# Designing a minibinder for glycine cleavage system H protein

The target is the glycine cleavage system H protein from leotiomyceta.

Target sequence: MSFAAARIASPLRSAFVAAPKVRVCSSSLRTASKPAWNAFSNTRRGFSQSTFWQAKKYTEQHEWVELSADNKTATIGITEYAANALGDVVYIELPSVDASVTAGETIGAVESVKSASDILSPVSGTVVETNTVLEDKPKTVNDSPEADGWFVKVEVTNPSELDGLMDEASYKASLEEDE

Its site combines strands bearing hydrophobic and acidic side chains with nearby loops and helices. The binder is a helical protein of 74 residues.

Starting sequence: HVSYEEVRREVYQSKRFARFMRNFGEAFKREVERKGIKSPKELAKARIKAERMMDYLFERRVERLARRKLKALQ

Folding the sequences together gives this model.
């Protein structure tokens, strides 16, 4: 074993090392109940900015979903809060186009220097498009998480699955409880 | 039958992994600058943590690809 030969394996421990444990990220963050101050949330709720889309809905796992006006296609990503908590995103695993997904199922992953997080689908359906920009420029998720940093588009099979999700005001209130 | 050694080799040799390595290095430099890490001792500690994270992320990719290959055999 010579020093020159060892250089190749240095930055990544040899690919022959035993695999670490897969901890299926049951990273559910359901540790607090949300305040129900709907009457107090008289912020910008009187105006819908999505004349062509429905307002975003949010999960407790910090995914957002935006349903098209015809209720057929949902766009999915992670929130700014989640992107900030991850730090600079270096890799995103996305499902294949035409893959079938189920609400609550892990459909991909977001990875940074600090951590990795699974992406759970908020809806059931079929993947019709993935954001291929993220393969080359994963930092787009940090720069524009709730717009250009979208992950997948899903043709939904059951739009009523969104009825149980949080609106923006409820989601932001839930973040203040977690500190 | 899925060989983890063959899956590891496939991941390690992929263009996506090479791009990941570059992006990881750039992100690590930014994190060091953002945290104001200047001393050689603190930098060495940060590098060790980043290498552990990189190893973990590599093995996550191996595991996901192996599971996908195993599913395809069913």
């Amino acid at each position: 074993m010579s020093f020159a030969a060892a250089r190749i394996a240095s930055p990544l421990r040899s690919a022959f090392v035993a695999a670490p444990k897969v901890r299926v990220c049951s990273s559910s963050l359901r540790t607090a109940s949300k305040p129900a101050w709907n009457a107090f949330s008289n912020t910008r709720r009187g105006f819908s900015q999505s004349t062509f889309w429905q307002a975003k809905k949010y999960t407790e796992q910090h995914e957002w979903v935006e349903l098209s006006a015809d209720n057929k296609t949902a766009t999915i990503g992670i929130t700014e809060y989640a992107a900030n908590a991850l730090g600079d995103v270096v890799y995103i695993e996305l499902p294949s186009v035409d893959a079938s997904v189920t609400a609550g199922e892990t459909i991909g992953a977001v990875e940074s220097v600090k951590s990795a997080s699974d992406i759970l689908s908020p809806v059931s359906g079929t993947v019709v498009e993935t954001n291929t920009v993220l393969e080359d420029k994963p930092k787009t998720v940090n720069d524009s998480p709730e717009a250009d940093g979208w992950f997948v588009k899903v043709e939904v099979t059951n739009p009523s699955e969104l009825d149980g999700l949080m609106d923006e005001a409820s989601y932001k209130a839930s973040l203040e409880e977690d500190e | 039958h899925v060989s983890y050694e063959e899956v590891r080799r496939e991941v390690y040799q992929s263009k996506r992994f090479a791009r990941f390595m570059r992006n990881f290095g750039e992100a690590f430099k930014r994190e060091v600058e953002r945290k104001g890490i200047k001393s050689p001792k603190e930098l060495a500690k940060a590098r060790i943590k980043a290498e552990r994270m990189m190893d973990y992320l590599f093995e996550r990719r191996v595991e996901r690809l192996a599971r996908r290959k195993l599913k395809a055999l069913q």

Initially, binder helix 2 lies against target V90, Y91 and V113, while arginines on helix 3 pair with target E93, E111 and D118. All structures and outcomes here are computed, and none is measured. Each trial alters the best design so far, called the template.

## Helices 2 and 3 and their surroundings

Trial 1. What do the binder substitutions R67A and R68K do?

Prediction: The score is about level, and the template stays. Position 67 makes no steady contact either way. Lysine drops the salt bridge from binder R68 to target E93, suggesting that this pairing near the end of helix 3 is dispensable.

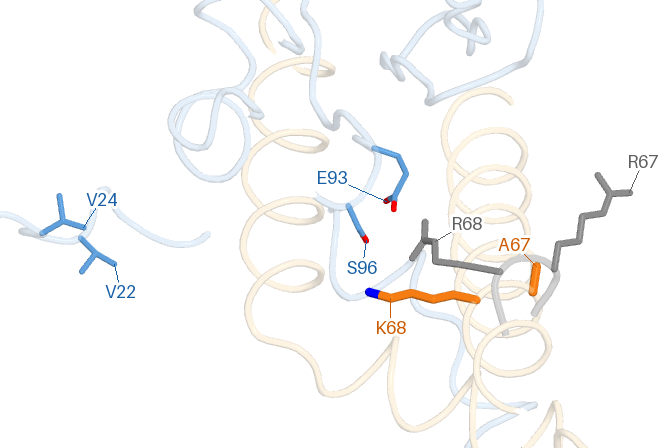
R67A and R68K with target V22, V24, E93 and S96; old side chains are gray, new ones orange and target residues blue. The close-ups each come from a single predicted structure, whose polar contacts are dashed; only those that persist from model to model count as bonds in the text.

Trial 2. How do R19L and M53H fare?

Prediction: This is a far better predicted binder and becomes the template. On helix 3, histidine keeps methionine's contacts with target V113, K114 and S115 and adds hydrogen bonds to the backbone of S112 and S115. A ring with polar nitrogens plausibly suits this loop's exposed backbone. On helix 2, leucine rests against target D136, replacing arginine's salt bridge there and its hydrogen bond to the E135 backbone. Either substitution may drive the gain.

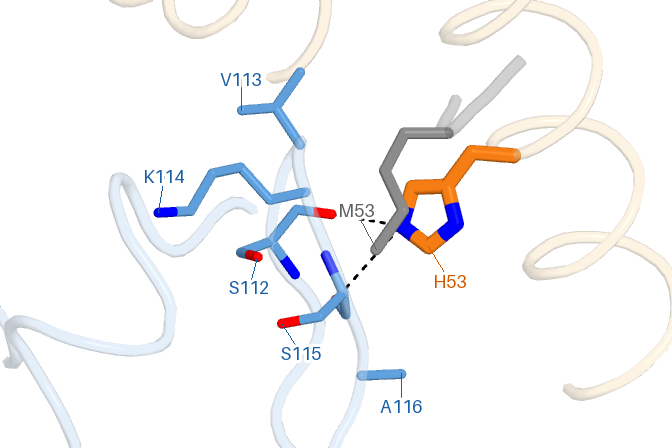
M53H beside target S112 through A116.

Trial 3. What follows from R9M, F20L and E33K?

Prediction: The variant is far inferior by the score and is dropped. Binder F20 touches target V90 and Y91, whereas the smaller leucine reaches only V90. Binder R16 also loses its hydrogen bond to the target I92 backbone. Positions 9 and 33 have little or no contact, so the missing ring is the likeliest cause.

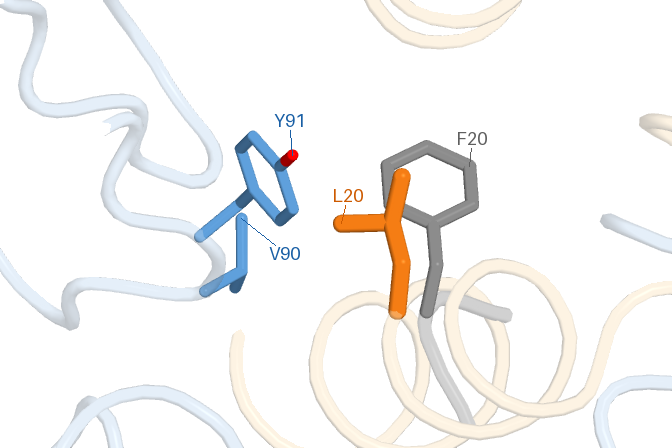
F20L with target V90 and Y91, the old binder overlaid on the new pose.

Trial 4. Do R47S and E51V matter?

Prediction: The score hardly moves, and neither is kept. On helix 3, R47 gives up contact with target L12, and E51 a glancing touch on target S10. Both contacts appear expendable.

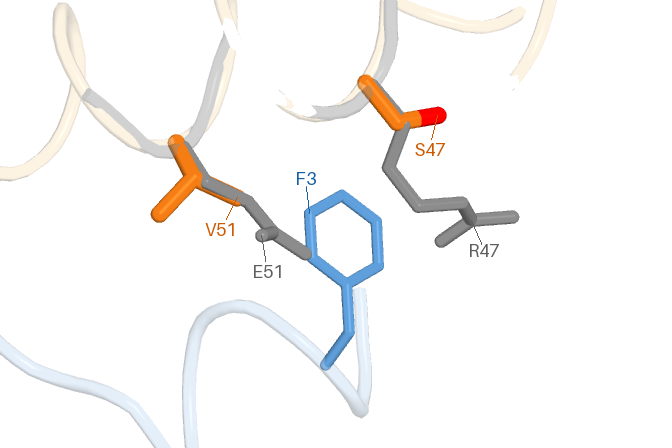
R47S and E51V with target F3, the old binder overlaid on the new pose.

Trial 5. What about F17H, K38T and S39G?

Prediction: They give a better predicted binder, the new template. Position 17 on helix 2 and loop positions 38 and 39 lack steady target contacts before and after. The pose shifts and binder R61 settles against target E111, but the contacts do not clearly explain the gain.

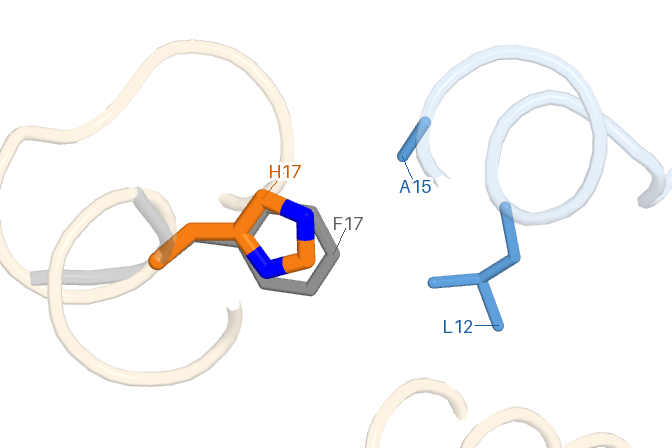
F17H with target L12 and A15, the old binder overlaid on the new pose.

## Helix 3 opposite target Y91 and E111

Trial 6. How do R47K and R61I compare with the template?

Prediction: The pair is far inferior by the score and is discarded. Position 47 has no steady contact either way. Isoleucine at 61 still touches target Y91 and E111 but cannot form arginine's salt bridge to E111. In the shifted pose, binder R16 loses its hydrogen bond to target I92.

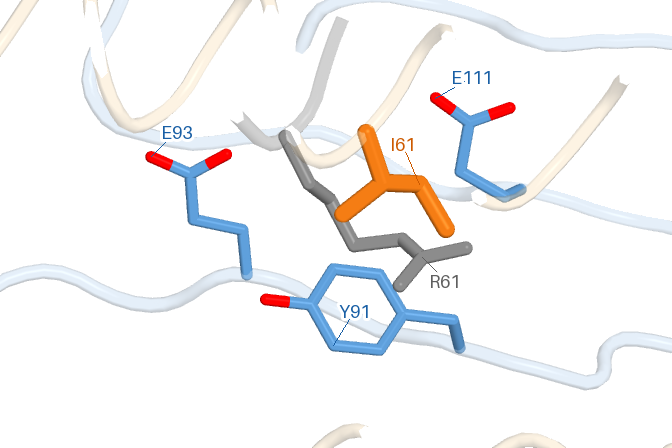
R61I with target Y91, E93 and E111.

Trial 7. What if R61I comes with V32A?

Prediction: A far poorer predicted binder results, so the template stands. Position 32 on helix 2 makes no lasting contact. The bridge to target E111 and the bond to I92 vanish again, as does binder H53's hydrogen bond to target S112.

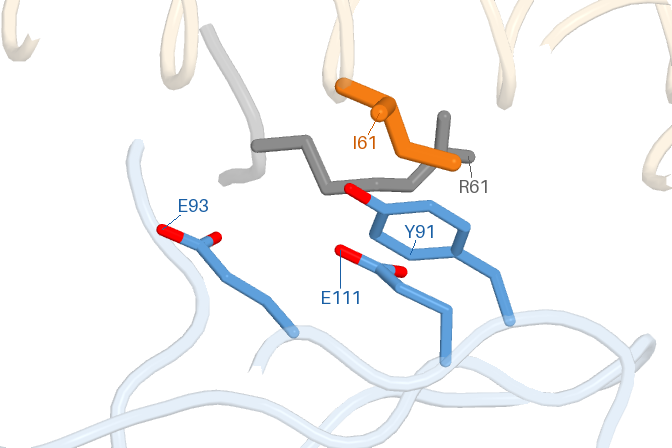
R61I facing target Y91, E93 and E111.

Trial 8. And R61I with I48A?

Prediction: This too is far inferior by the score and is set aside. Position 48 on helix 3 has no steady contact, and the same three polar interactions disappear. The repetition points toward R61I, the shared substitution.

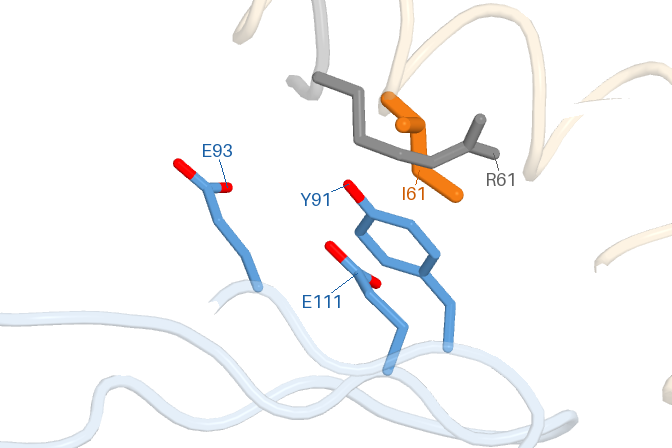
R61I near target Y91, E93 and E111.

Trial 9. What do L57Q and F58V bring?

Prediction: They make a poorer predicted binder and are not retained. Glutamine keeps leucine's contact with target E111 and adds a hydrogen bond to the S112 backbone, but binder R61 fits less closely against E111. Position 58 has no steady contact. The new bond may not repay the cost of stripping water from a polar amide.

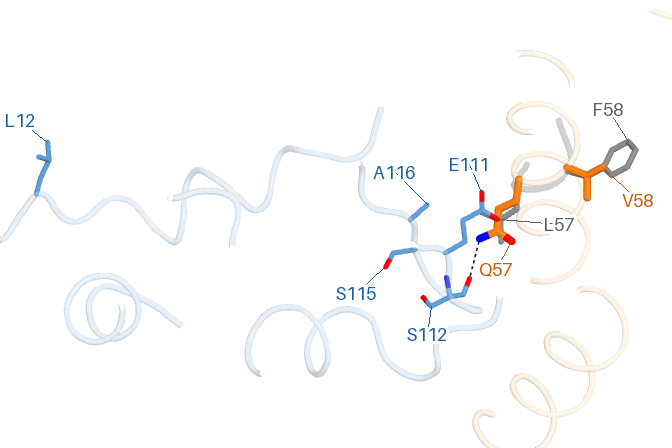
L57Q and F58V with target L12, E111, S112, S115 and A116.

Trial 10. What is the effect of K49R, R52E and E63D?

Prediction: The score is essentially unchanged, and the template stays. None of these helix 3 positions steadily engages the target, which probably explains why even a charge reversal is tolerated.

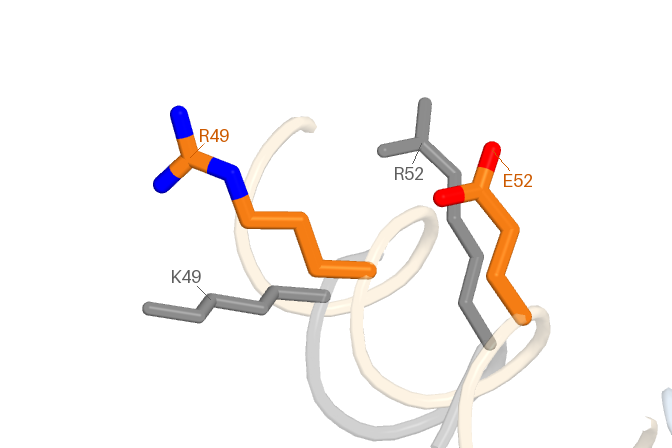
K49R and R52E, with no target residue close enough to draw.

Trial 11. How do K29E and R61M perform?

Prediction: The variant roughly ties the template and does not replace it. Position 29 makes no steady contact. Methionine keeps target Y91 but loses E111, which now pairs with binder R60. The salt bridge from position 61 therefore seems replaceable. Isoleucine's difficulty may be its shape, since it branches near the backbone, whereas arginine and methionine are long and flexible.

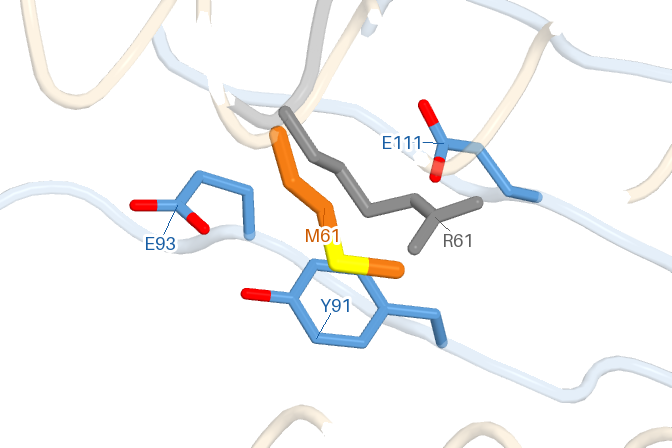
R61M with target Y91, E93 and E111.

## Across the target's strands and adjoining loops

Trial 12. What happens with H17Y and A27K?

Prediction: This far poorer predicted binder is dropped. It cannot be placed reliably, so its contacts are unknown. In the template, H17 has no steady partner, while A27 on helix 2 nestles against target D88 and V113. Lysine may be too large there, despite the nearby negative charge.

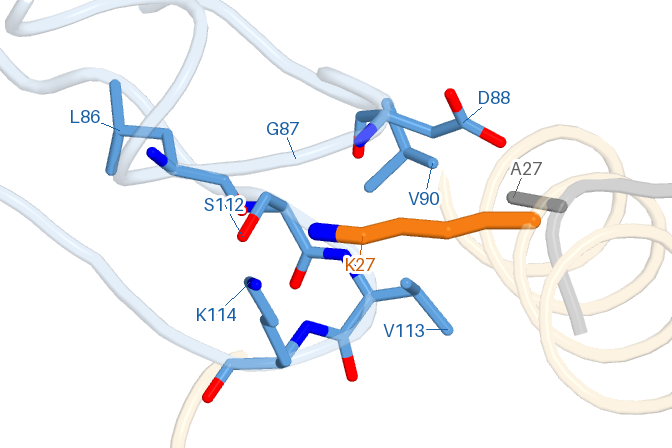
A27K overlaid on the earlier pose, with target residues including D88, V90 and V113.

Trial 13. Where do R16H and F58W leave the design?

Prediction: It is far inferior by the score, and both are discarded. No dependable pose emerges. Template R16 touches target Y91 and E135 and bonds to the I92 backbone, a reach histidine probably lacks. Bulky tryptophan at 58, previously without steady contact, could also contribute.

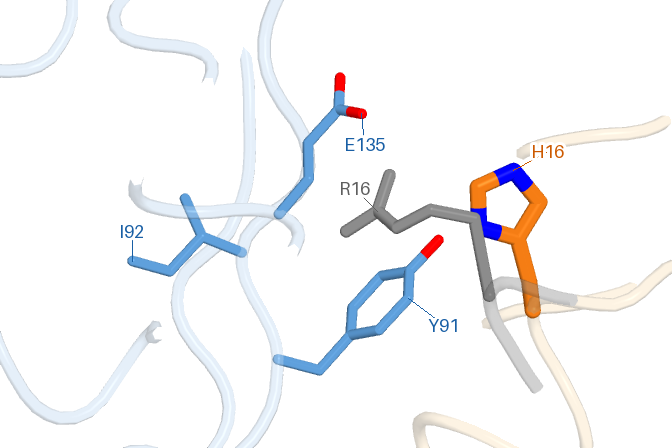
R16H overlaid on the earlier pose, with target Y91, I92 and E135.

Trial 14. What comes of E51M and L57F?

Prediction: The result is a far poorer predicted binder, and the template remains. Position 51 loses only a faint touch on target F16. Phenylalanine at 57 extends contact from target E111 to S112, S115 and A116. However, binder H53 trades its backbone bonds to target S112 and S115 for one to V113, suggesting that the larger ring crowds its helical neighbour.

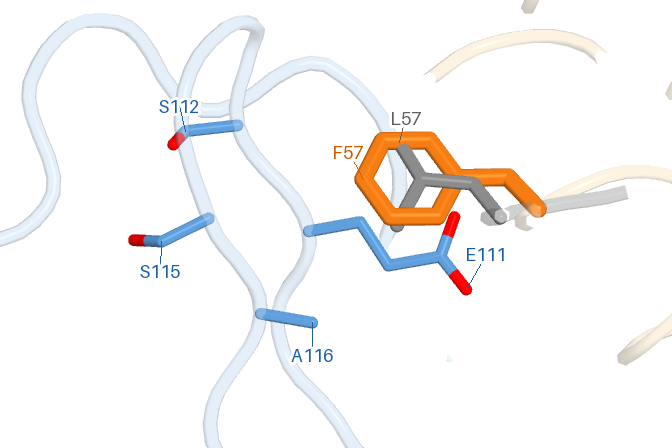
L57F with target E111, S112, S115 and A116.

Trial 15. How does L57Q fare alongside Y12F?

Prediction: By the score it is far inferior, and neither is kept. On helix 1, position 12 stops brushing target P11 and S14. Glutamine still meets target E111, now without a bond to S112, and binder R61 again loosens against E111. Both glutamine variants hint that leucine fits better, though neither isolates it.

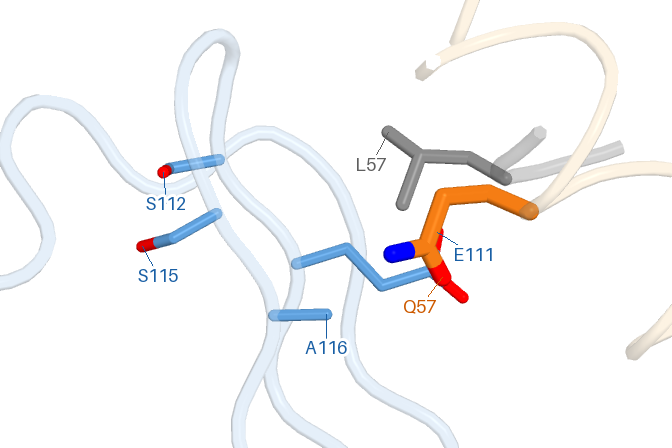
L57Q with target E111, S112, S115 and A116.

Trial 16. What do E6D, E51D and R61I yield?

Prediction: They yield a far poorer predicted binder and are rejected. The shortened acids had little or no contact to lose. Isoleucine again forfeits the bridge to target E111, while binder R16 loses target I92 and binder F20 loses target Y91. A misfit on helix 3 may thus unseat helix 2.

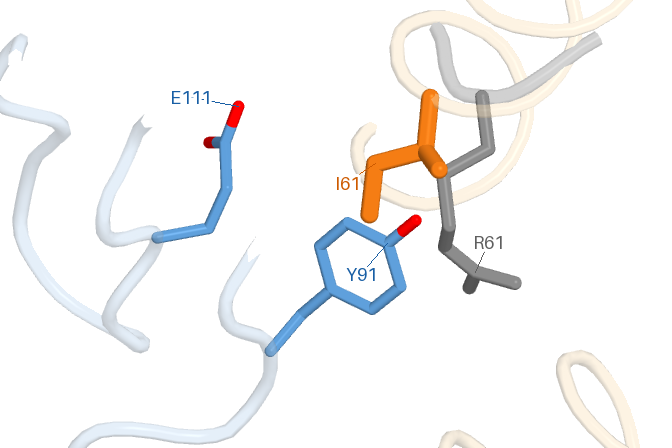
R61I with target Y91 and E111, the old binder overlaid on the new pose.

Trial 17. How about A27Y, F28P and R64H?

Prediction: The trio is far inferior by the score and is dropped. With no trustworthy pose, several causes are plausible. Tyrosine may crowd target D88 and V113, where alanine fits. Proline replaces a ring that only grazes V113, but may distort helix 2. Histidine is unlikely to maintain binder R64's salt bridges to target E93 and E111.

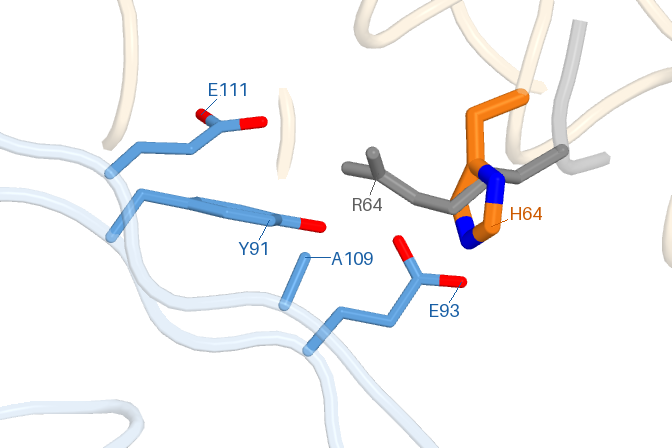
R64H overlaid on the earlier pose, with target Y91, E93, A109 and E111.

Trial 18. What do K35Q, M54R and L70E do?

Prediction: The score is comparable, and the template holds. Binder M54 only skims target L12, and none of the new side chains makes steady contact, consistent with positions outside the main interface.

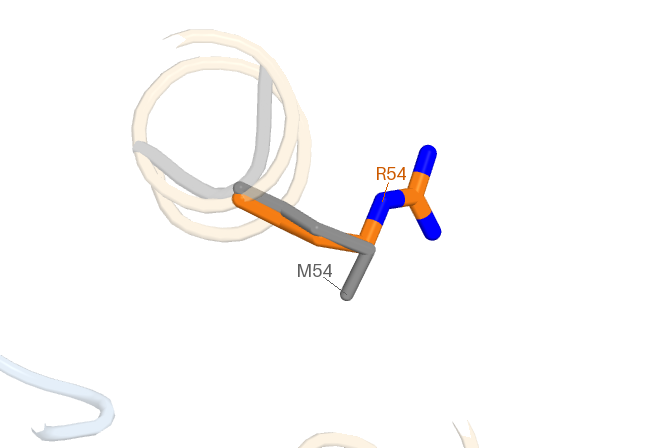
M54R, the old binder overlaid on the new pose, with no target residue close enough to draw.

## The whole interface

The best design comes from trial 5 and carries F17H, R19L, K38T, S39G and M53H. It is a far better predicted binder than the start, with a confidently modelled interface.

Final sequence: HVSYEEVRREVYQSKRHALFMRNFGEAFKREVERKGITGPKELAKARIKAERHMDYLFERRVERLARRKLKALQ

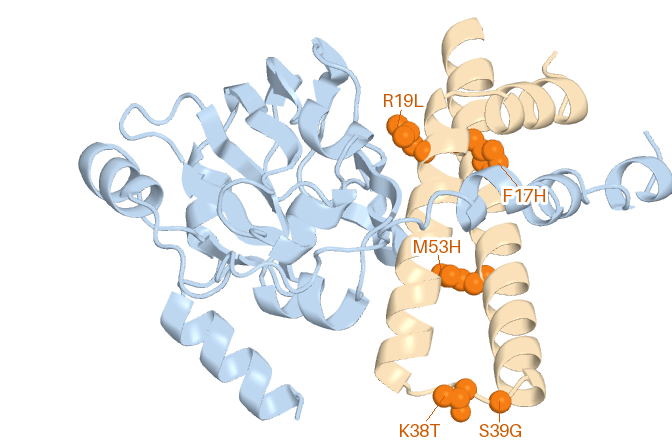
The final complex, with the target pale blue, the binder pale orange and side chains that differ from the start as orange spheres.

On binder helix 2, the predictions favor a long hydrogen bond donor at 16 for the target I92 backbone, an aromatic ring at 20 over target V90 and Y91, and a small residue at 27. Binder F24 meets target V113 and binder R30 pairs with target D88, though neither is varied.

On helix 3, they favor histidine at 53 against the backbone of target S112 and S115, leucine at 57, and a long, flexible arginine or methionine at 61 beside target Y91. Binder R60 and R64 supply positive charge for target D118, E93 and E111.

The predictions argue against isoleucine at binder position 61, glutamine or phenylalanine at 57, bulk at 27, shorter side chains at 16 and 20, and proline within helix 2. Because every trial combines substitutions, each of these preferences remains an inference.